The target is a PRC-barrel domain-containing protein from Rhizorhabdus.

Target sequence: MIRAAILSALAIPAAVFAQAEAPAIKTGMLVTSADGKRVGRIYDLDKKDGAVTAVQIIRDSRIIRISASTLTPAEKGLTTSLSSADVAKLK

Starting binder: MSKKERRRRALKEFIRELERLVREVPRKERRKLRRIIRKMRRLVENLDLEEIKREYLELFEFVSDEVENEELAEKFRKKIKEFERKIQ

This is the structural model for those sequences.
């Protein structure tokens, strides 16, 4: 009577890293805060080595800068991971 | 042509372009636009670039937030960016 069955599990090393594509960032795009408040439309872009590092938005006739690393695509432009309270603290 | 003369000509041209676009804007949205245009007109002679920049930044913010026709708002934003390049 044979009772030992050793099942070799097929180990698939699935270190498949989904490569995140940088969002397309253009002047005129709307930016919304994490809590859903309108931040403004992109006036200009800061670039380094051809990559957008921040967006410039005009609020109360001043330019604020939001890091591109906080931005993700949204239905009507981009969303920043910053809250409206965080945005209000930018100078 | 001197840099100052080039900049004055660019500002005059920009003002004319803005006046044309303002005609397409509904009456309720025109008051602020006309105020900005008047301020820029007063700056043609002395070409105070800091005051001019303050005005076209205010314009960009206003058309982005208050002009409901998005296609028209984009025309304003494009003209602002064109002007900014010309006065370099």
């Amino acid at each position: 009577m044979i009772r030992a069955a050793i099942l070799s599990a097929l180990a698939i090393p699935a270190a498949v890293f989904a490569q995140a594509e940088a969002p397309a960032i253009k002047t005129g795009m709307l930016v919304t805060s994490a809590d859903g408040k309108r931040v403004g439309r992109i006036y200009d872009l800061d670039k380094k080595d051809g990559a957008v590092t921040a967006v410039q938005i005009i609020r109360d006739s001043r330019i604020i800068r939001i890091s591109a690393s906080t931005l993700t695509p949204a239905e009507k432009g981009l969303t920043t991971s910053l809250s409206s309270a965080d945005v209000a603290k930018l100078k | 042509m001197s840099k100052k003369e080039r900049r004055r000509r660019a500002l005059k041209e920009f003002i004319r372009e803005l006046e044309r676009l303002v005609r397409e804007v509904p009456r309720k949205e025109r008051r602020k636009l006309r105020r900005i245009i008047r301020k820029m007109r007063r700056l043609v002679e002395n070409l105070d670039l800091e005051e001019i920049k303050r005005e076209y930044l205010e314009l960009f913010e206003f058309v982005s937030d208050e002009v409901e026709n998005e296609e028209l708002a984009e025309k304003f934003r494009k003209k602002i960016k064109e002007f900014e390049r010309k006065i370099q």

Every structure and binding outcome described here was computed, and none was measured.

The first variant made the mutation Arg54→Lys in the binder's third helix, where the arginine had no stable contact with the target. Per the model, the swap probably boosted affinity, and the variant became the current lead. The lysine kept the positive charge and had no stable contact either, so the contacts offered no explanation.

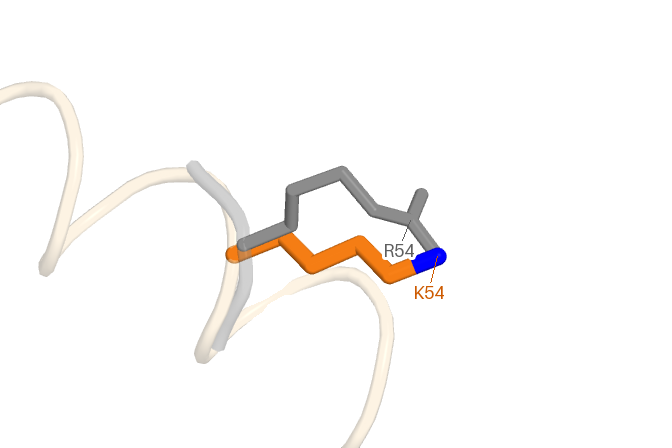
Arg54→Lys, with the old side chain in gray and the new one in orange; target residues, blue in these close-ups, are too distant to appear here. In every panel, a dashed line is a polar contact in that particular model; the text counts only contacts that most of the models share.

Phe60→Asp + Glu84→Gln changed two interface residues. The phenylalanine had rested against the target's Arg41, Ile42, Tyr43 and Ile58, while the glutamate hydrogen-bonded to Tyr43. Set against the current lead, predicted affinity came out far behind, and the model could not place the binder with confidence. Putting a small, charged side chain on a largely hydrophobic patch was the likelier culprit, though neither mutation was tested alone.

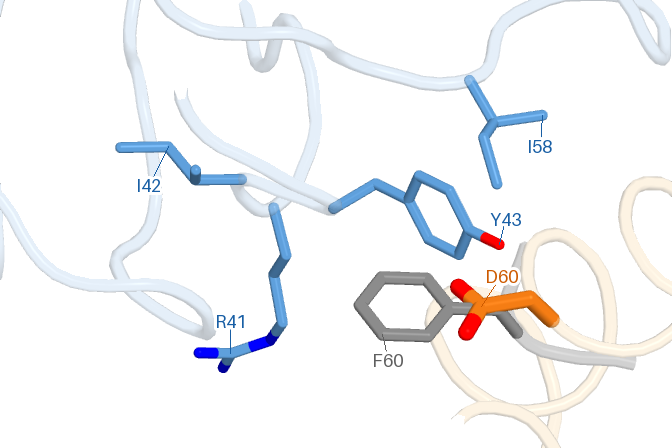
Phe60→Asp beside the target's Arg41, Ile42, Tyr43 and Ile58.

Asp65→Leu + Glu84→Ile replaced two acids with hydrophobic residues. The aspartate had formed a salt bridge with the target's Arg38, and the glutamate a hydrogen bond with its Tyr43. The prediction was for a much poorer binder than the current lead. Both new residues lay against the old partners, and Leu65 made a backbone hydrogen bond, but neither side chain could supply the original polar interaction. Those losses, along with thinner packing by the third helix, may have accounted for the drop.

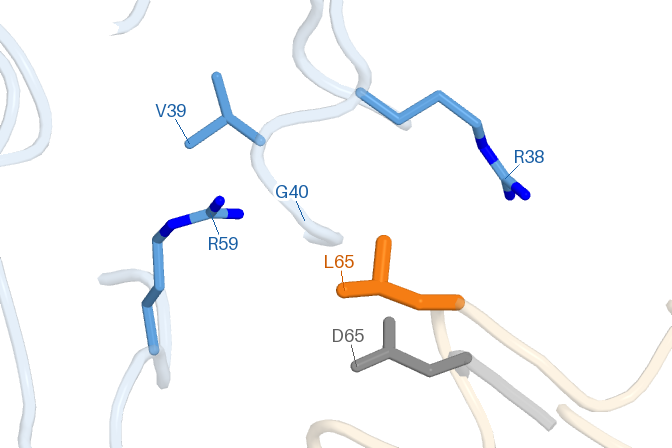
Asp65→Leu with the target's Arg38, Val39, Gly40 and Arg59.

Next came Leu57→Val + Arg77→Lys + Lys81→Pro + Glu84→Asp. The leucine had touched the target's Tyr43, Ile58 and Ile63, and the arginine sat near its like-charged Arg41. The lysine had bonded to the target's Tyr43 backbone and paired with Asp44, while the glutamate bonded to Tyr43. According to the structural model, the combination sharply decreased binding. The binder shifted, Val57 fell short of the target's Ile63, and Pro81 made neither of the lysine's polar interactions. With four changes at once, the blame could not be divided.

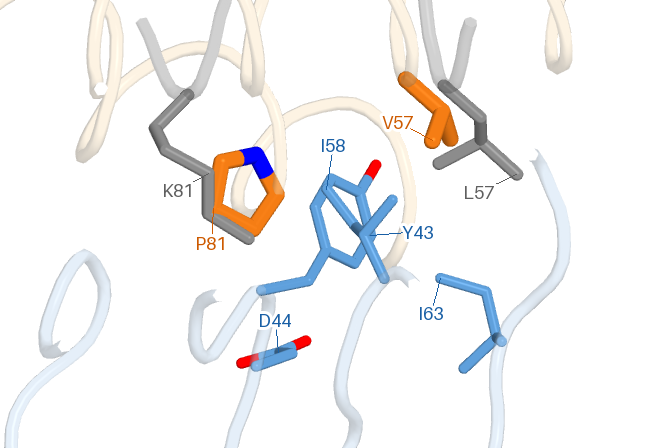
Leu57→Val and Lys81→Pro with the target's Tyr43, Asp44, Ile58 and Ile63.

Lys81→Pro was then tried alone, removing the side chain that linked the binder's fourth helix to the target's Tyr43 backbone and Asp44. Predicted binding dropped steeply, and no reliable arrangement of the complex emerged. Proline lacks both the charge and the backbone NH that a helix relies on, so it may have distorted the helix as well. This mutation could by itself have explained the previous result.

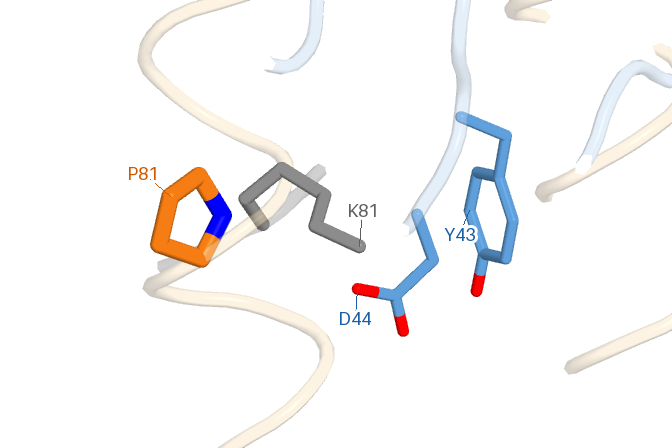
Lys81→Pro laid onto the earlier design's pose, next to the target's Tyr43 and Asp44.

Another variant combined Lys53→Arg + Leu57→Phe + Ser64→Glu + Arg77→Tyr. The lysine had grazed the target's Tyr43, and the leucine had covered Tyr43, Ile58 and Ile63. The serine had touched the target's Arg41 and made a backbone hydrogen bond to Arg38, with the arginine also near Arg41. The model indicated that the set probably lowered affinity a great deal. Glu64 formed a salt bridge with the target's Arg38, but the binder's Asp65 lost its own, and Phe57 reached only the target's Tyr43 and Ile58. The new bridge seemed merely to displace an existing one, although no single cause could be isolated.

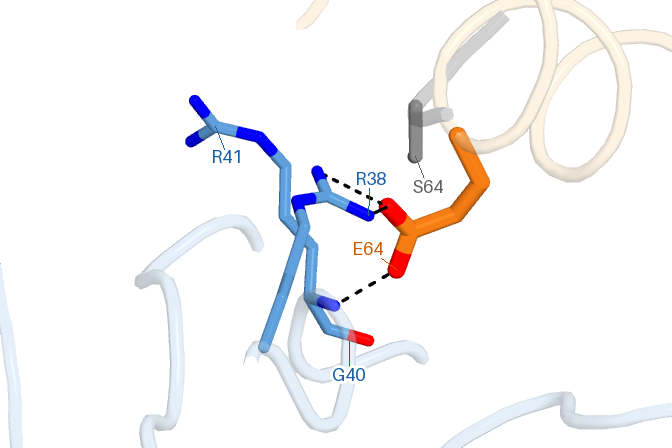
Ser64→Glu with the target's Arg38, Gly40 and Arg41.

Leu57→Phe + Lys81→Arg enlarged the leucine lying on the target's Tyr43, Ile58 and Ile63, and the lysine bonded to its Tyr43 backbone and Asp44. Predicted affinity came out ahead, making this the current lead. The binder settled into a new position, with Phe57 spanning the target's Tyr43, Ile58, Ser61, Arg62 and Ile63. Arg81 lay against the target's Tyr43 and hydrogen-bonded to Thr27, while the binder's Asp65 gained a salt bridge with the target's Arg41. Broader coverage by the ring plausibly helped, but the same phenylalanine had just appeared in a losing variant, so its value may have depended on its neighbors.

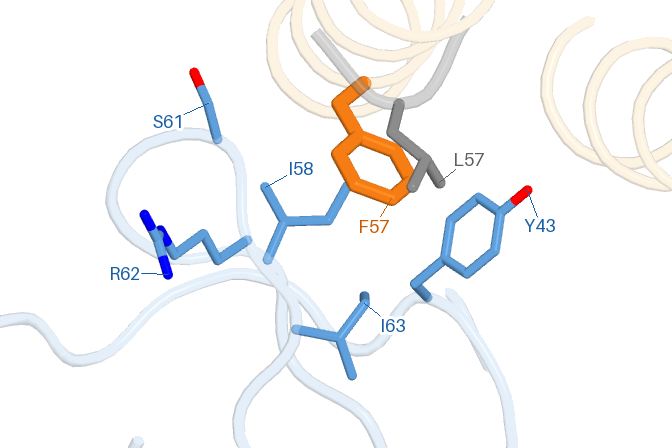
Leu57→Phe with the target's Tyr43, Ile58, Ser61, Arg62 and Ile63.

Arg77→Gln + Ile80→Val shortened two residues of the fourth helix that now rested on the target's Gly28 and Tyr43, respectively. The result was likely a far poorer binder than the current lead. Both replacements only skimmed the surface, and the binder's Phe57 and Phe60 also lost some of their packing. The shorter side chains probably lacked the reach to keep this helix seated.

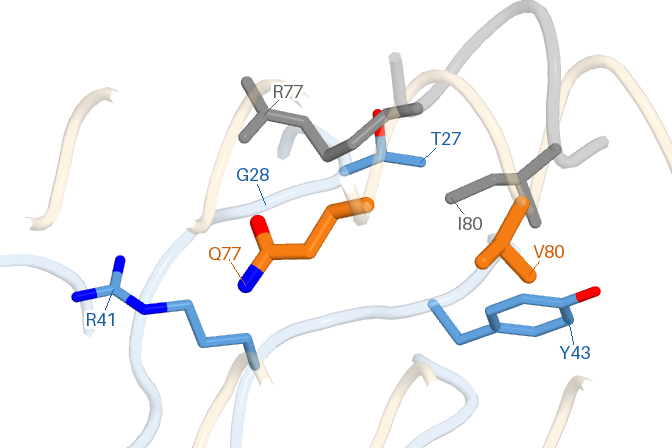
Arg77→Gln and Ile80→Val with the target's Thr27, Gly28, Arg41 and Tyr43.

In Tyr56→Phe + Arg77→Met, the tyrosine had only brushed the target's Tyr43, and the arginine had leaned on its Gly28. According to the structural model, binding was essentially unaffected, and the current lead stayed. The binder shifted, with Phe56 meeting the target's Tyr43 as Phe57 left it, and Met77 covering the target's Thr27 and Gly28. This suggested that a long, flexible side chain could serve at position 77 without a charge.

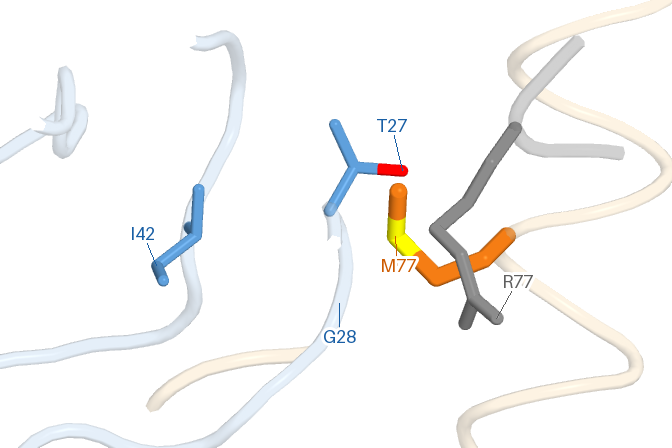
Arg77→Met with the target's Thr27, Gly28 and Ile42.

Ser64→Thr + Arg77→Tyr altered the serine that touched the target's Arg41 and made a backbone hydrogen bond to it, along with the arginine on the target's Gly28. Given these mutations, modelled binding fell sharply. Thr64 moved to the target's Gly40 and Tyr77 to its Arg41. In the shifted complex, the binder's Phe60 lost the target's Gly28 and Ile42, and Asp65 lost its bridge to Arg41. Added bulk at either position may have pushed the binder out of place.

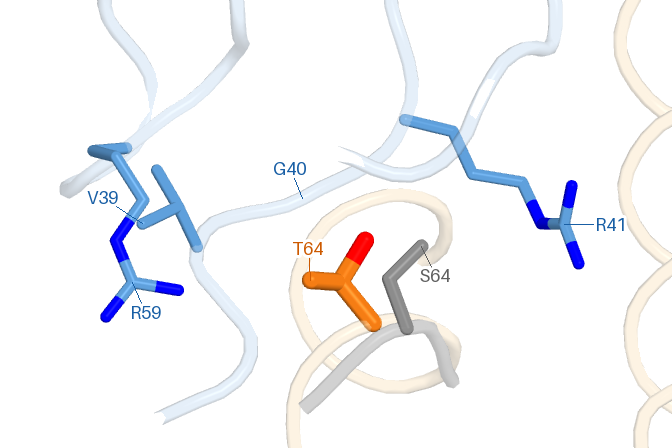
Ser64→Thr, with the old binder laid onto the new pose, beside the target's Val39, Gly40, Arg41 and Arg59.

Glu61→Gln + Arg81→Glu neutralized the glutamate lying on the target's Ile58 and reversed the charge of the arginine that engaged its Thr27 and Tyr43. Per the model, affinity probably suffered a large loss. Gln61 kept its packing and added a hydrogen bond to the target's Ile58 backbone, but Glu81 held no lasting contact. That made position 81 the likelier cause, perhaps because an acid was unwelcome near the target's Asp44.

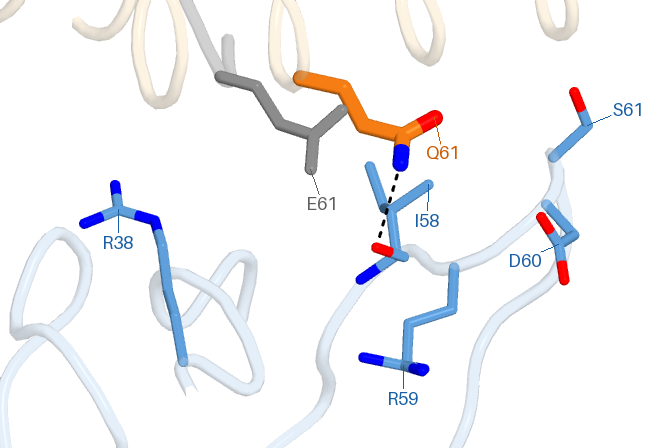
Glu61→Gln with the target's Arg38, Ile58, Arg59, Asp60 and Ser61.

Arg42→Lys changed a residue in the binder's second helix that had no regular contact with the target. Predicted affinity came out even with the current lead, and the mutation was not kept. The lysine also stayed clear of the target, as might be expected for a conservative swap away from the interface.

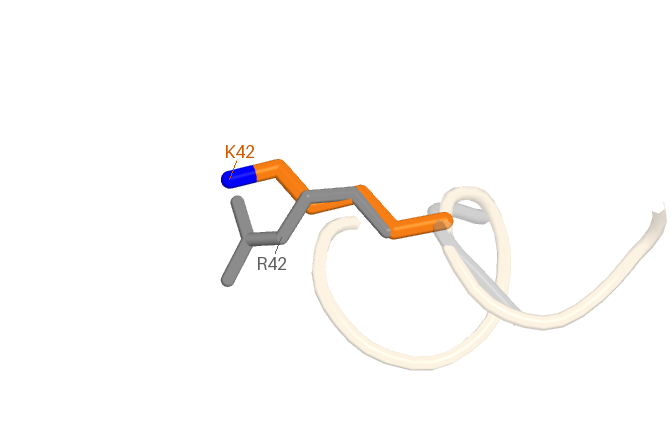
Arg42→Lys, with no target residue near enough to be drawn.

Glu24→Leu removed a charge from the binder's first helix, at another position without a stable target contact. This variant was likely on par with the current lead, which remained in place. The leucine found no partner on the target, so its hydrophobic surface apparently had nothing to contribute there.

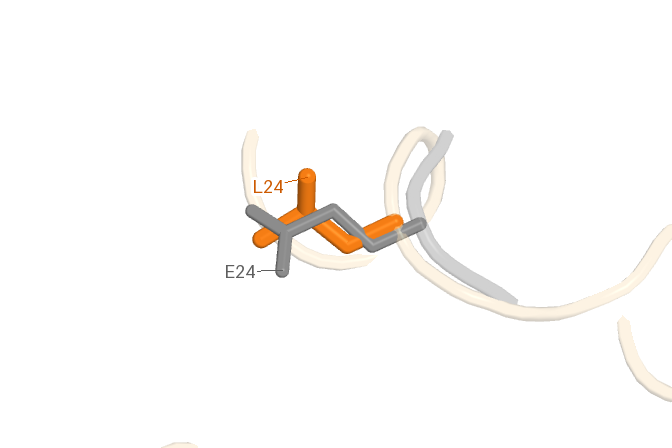
Glu24→Leu, with no target residue within drawing range.

Phe57→Ile replaced the ring that stretched across the target's Tyr43, Ile58, Ser61, Arg62 and Ile63. According to the structural model, this single mutation greatly decreased binding. The isoleucine held on to only Ile58 and Ser61, and new contacts from the binder's fourth helix did not compensate. Being hydrophobic was apparently not enough: in this setting the patch seemed to need a broad, flat side chain.

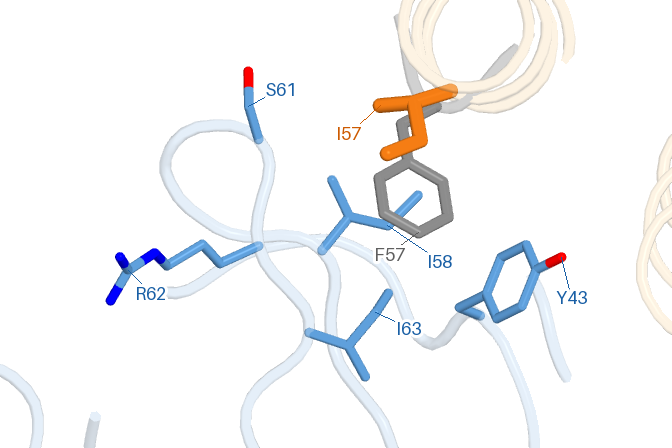
Phe57→Ile with the target's Tyr43, Ile58, Ser61, Arg62 and Ile63.

Ser64→Asn enlarged the small residue nestled against the target's Arg41. Predicted binding dropped a long way. The asparagine still touched Arg41, but the backbone hydrogen bond disappeared, and the binder's Phe57 and Phe60 lost the target's Tyr43 and Gly28, respectively. Together with the glutamate and threonine variants, this suggested that there was little room for anything larger than serine.

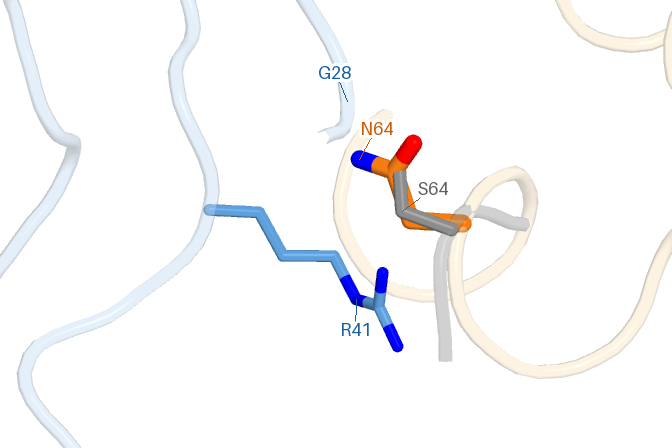
Ser64→Asn with the target's Gly28 and Arg41.

The next variant carried Glu24→Leu + Glu29→Leu + Glu61→Val + Arg81→His. The first two glutamates had no stable target contacts, the third lay on the target's Ile58, and the arginine engaged its Thr27 and Tyr43. Per the model, the combination probably boosted affinity, and it became the current lead. Both leucines stayed off the target, while Val61 offered a fully hydrophobic partner for the target's Ile58. His81 packed against the target's Thr27 and Tyr43 and hydrogen-bonded to the Tyr43 backbone, as the original lysine had. Glu24→Leu had been neutral alone, and the two interface mutations were the most plausible contributors, though neither was isolated.

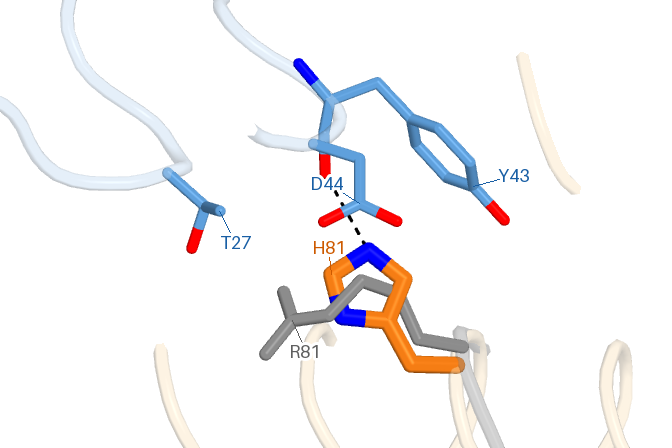
Arg81→His with the target's Thr27, Tyr43 and Asp44.

Glu74→Trp put a large aromatic residue where the glutamate had just grazed the target's Thr27. Predicted affinity came out even, so the current lead stood. The tryptophan made no lasting contact, and the binder's Ser64 lost its backbone hydrogen bond at no evident cost. Position 74 was probably too peripheral for extra bulk to matter.

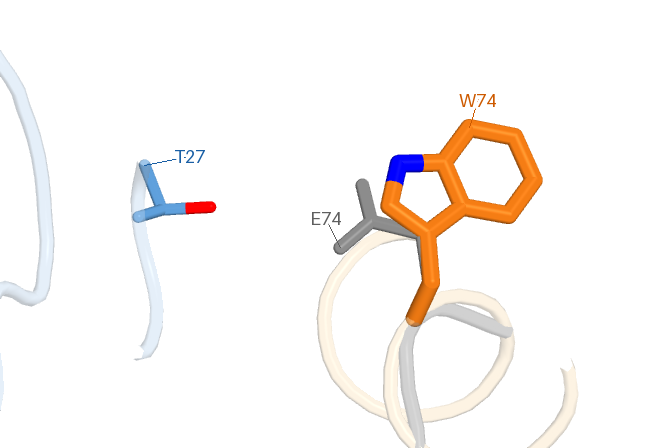
Glu74→Trp near the target's Thr27.

Glu74→Arg reversed the charge of the same glutamate beside the target's Thr27. The variant was likely on par with the current lead and was not carried forward. The arginine found no stable partner, and the same Ser64 hydrogen bond vanished. Charge seemed to matter as little as size here.

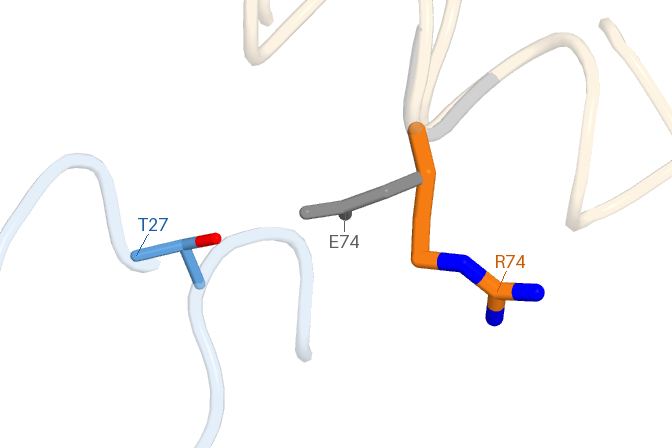
Glu74→Arg near the target's Thr27.

Tyr56→Trp + Phe60→Trp + Arg77→His + His81→Leu reworked both interface helices. The tyrosine had brushed the target's Tyr43, and the phenylalanine had covered Gly28, Ile42, Tyr43 and Ile58. The arginine had rested on the target's Gly28, and the histidine had engaged Thr27 and Tyr43. According to the structural model, binding decreased severely. Both tryptophans made new hydrogen bonds, but Trp60 lost the target's Gly28 and Ile42, His77 left Gly28, and Leu81 could not bond to the Tyr43 backbone. The new bonds probably failed to repay the lost fit, though no one mutation could be blamed.

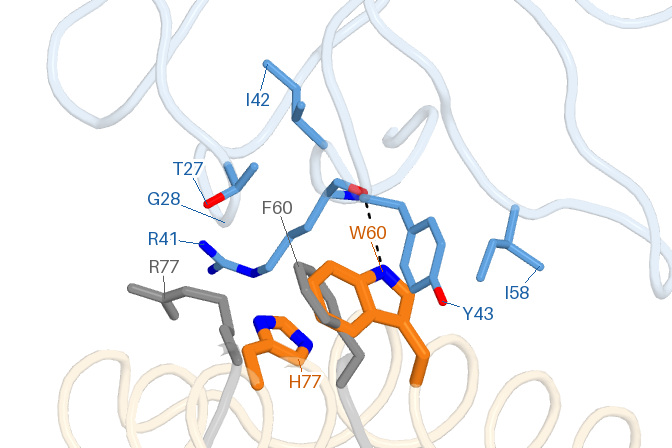
Phe60→Trp and Arg77→His with the target's Thr27, Gly28, Arg41, Ile42, Tyr43 and Ile58.

The best design overall therefore differed from the start by Glu24→Leu + Glu29→Leu + Arg54→Lys + Leu57→Phe + Glu61→Val + Lys81→His. It was predicted to bind far better than the starting binder, with a confidently modelled interface.

Final binder: MSKKERRRRALKEFIRELERLVRLVPRKLRRKLRRIIRKMRRLVENLDLEEIKKEYFELFVFVSDEVENEELAEKFRKKIHEFERKIQ

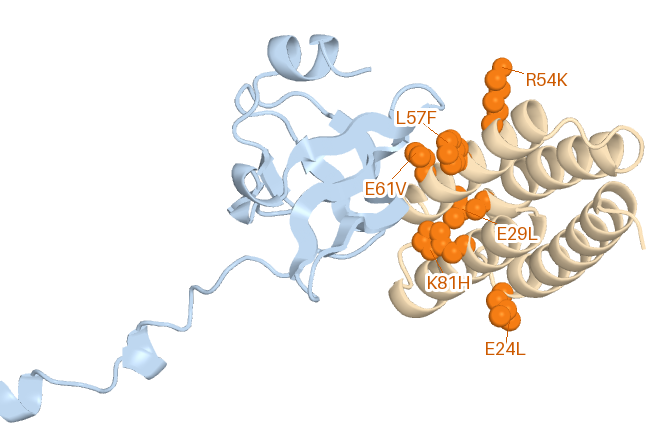
The whole final complex, with the target in pale blue, the binder in pale orange and the side chains that differ from the start as orange spheres.

The predictions favored a binder that covered the target's Tyr43 and Ile58 with hydrophobic side chains from its third helix: phenylalanines at 57 and 60, with a valine alongside at 61. Further along that helix, they favored a small serine at 64 and an aspartate at 65 to pair with the target's Arg38 and Arg41.

On the binder's fourth helix, the preferred arrangement had a long side chain at 77 reaching the target's Gly28, with Ile80 and Glu84 against its Tyr43. Position 81 did best with a hydrogen-bond donor, such as histidine or arginine, able to engage the target's Thr27 or Tyr43 backbone.

The clearest things to avoid, each predicted to be costly on its own, were isoleucine at 57, asparagine at 64 and proline at 81. Variants that replaced Phe60, shortened Ile80, stripped the acids from 65 and 84, or put glutamate or leucine at 81 also fared badly in the model, though always alongside other mutations. Swaps at the binder's outlying positions 24, 42 and 74 made little predicted difference on their own.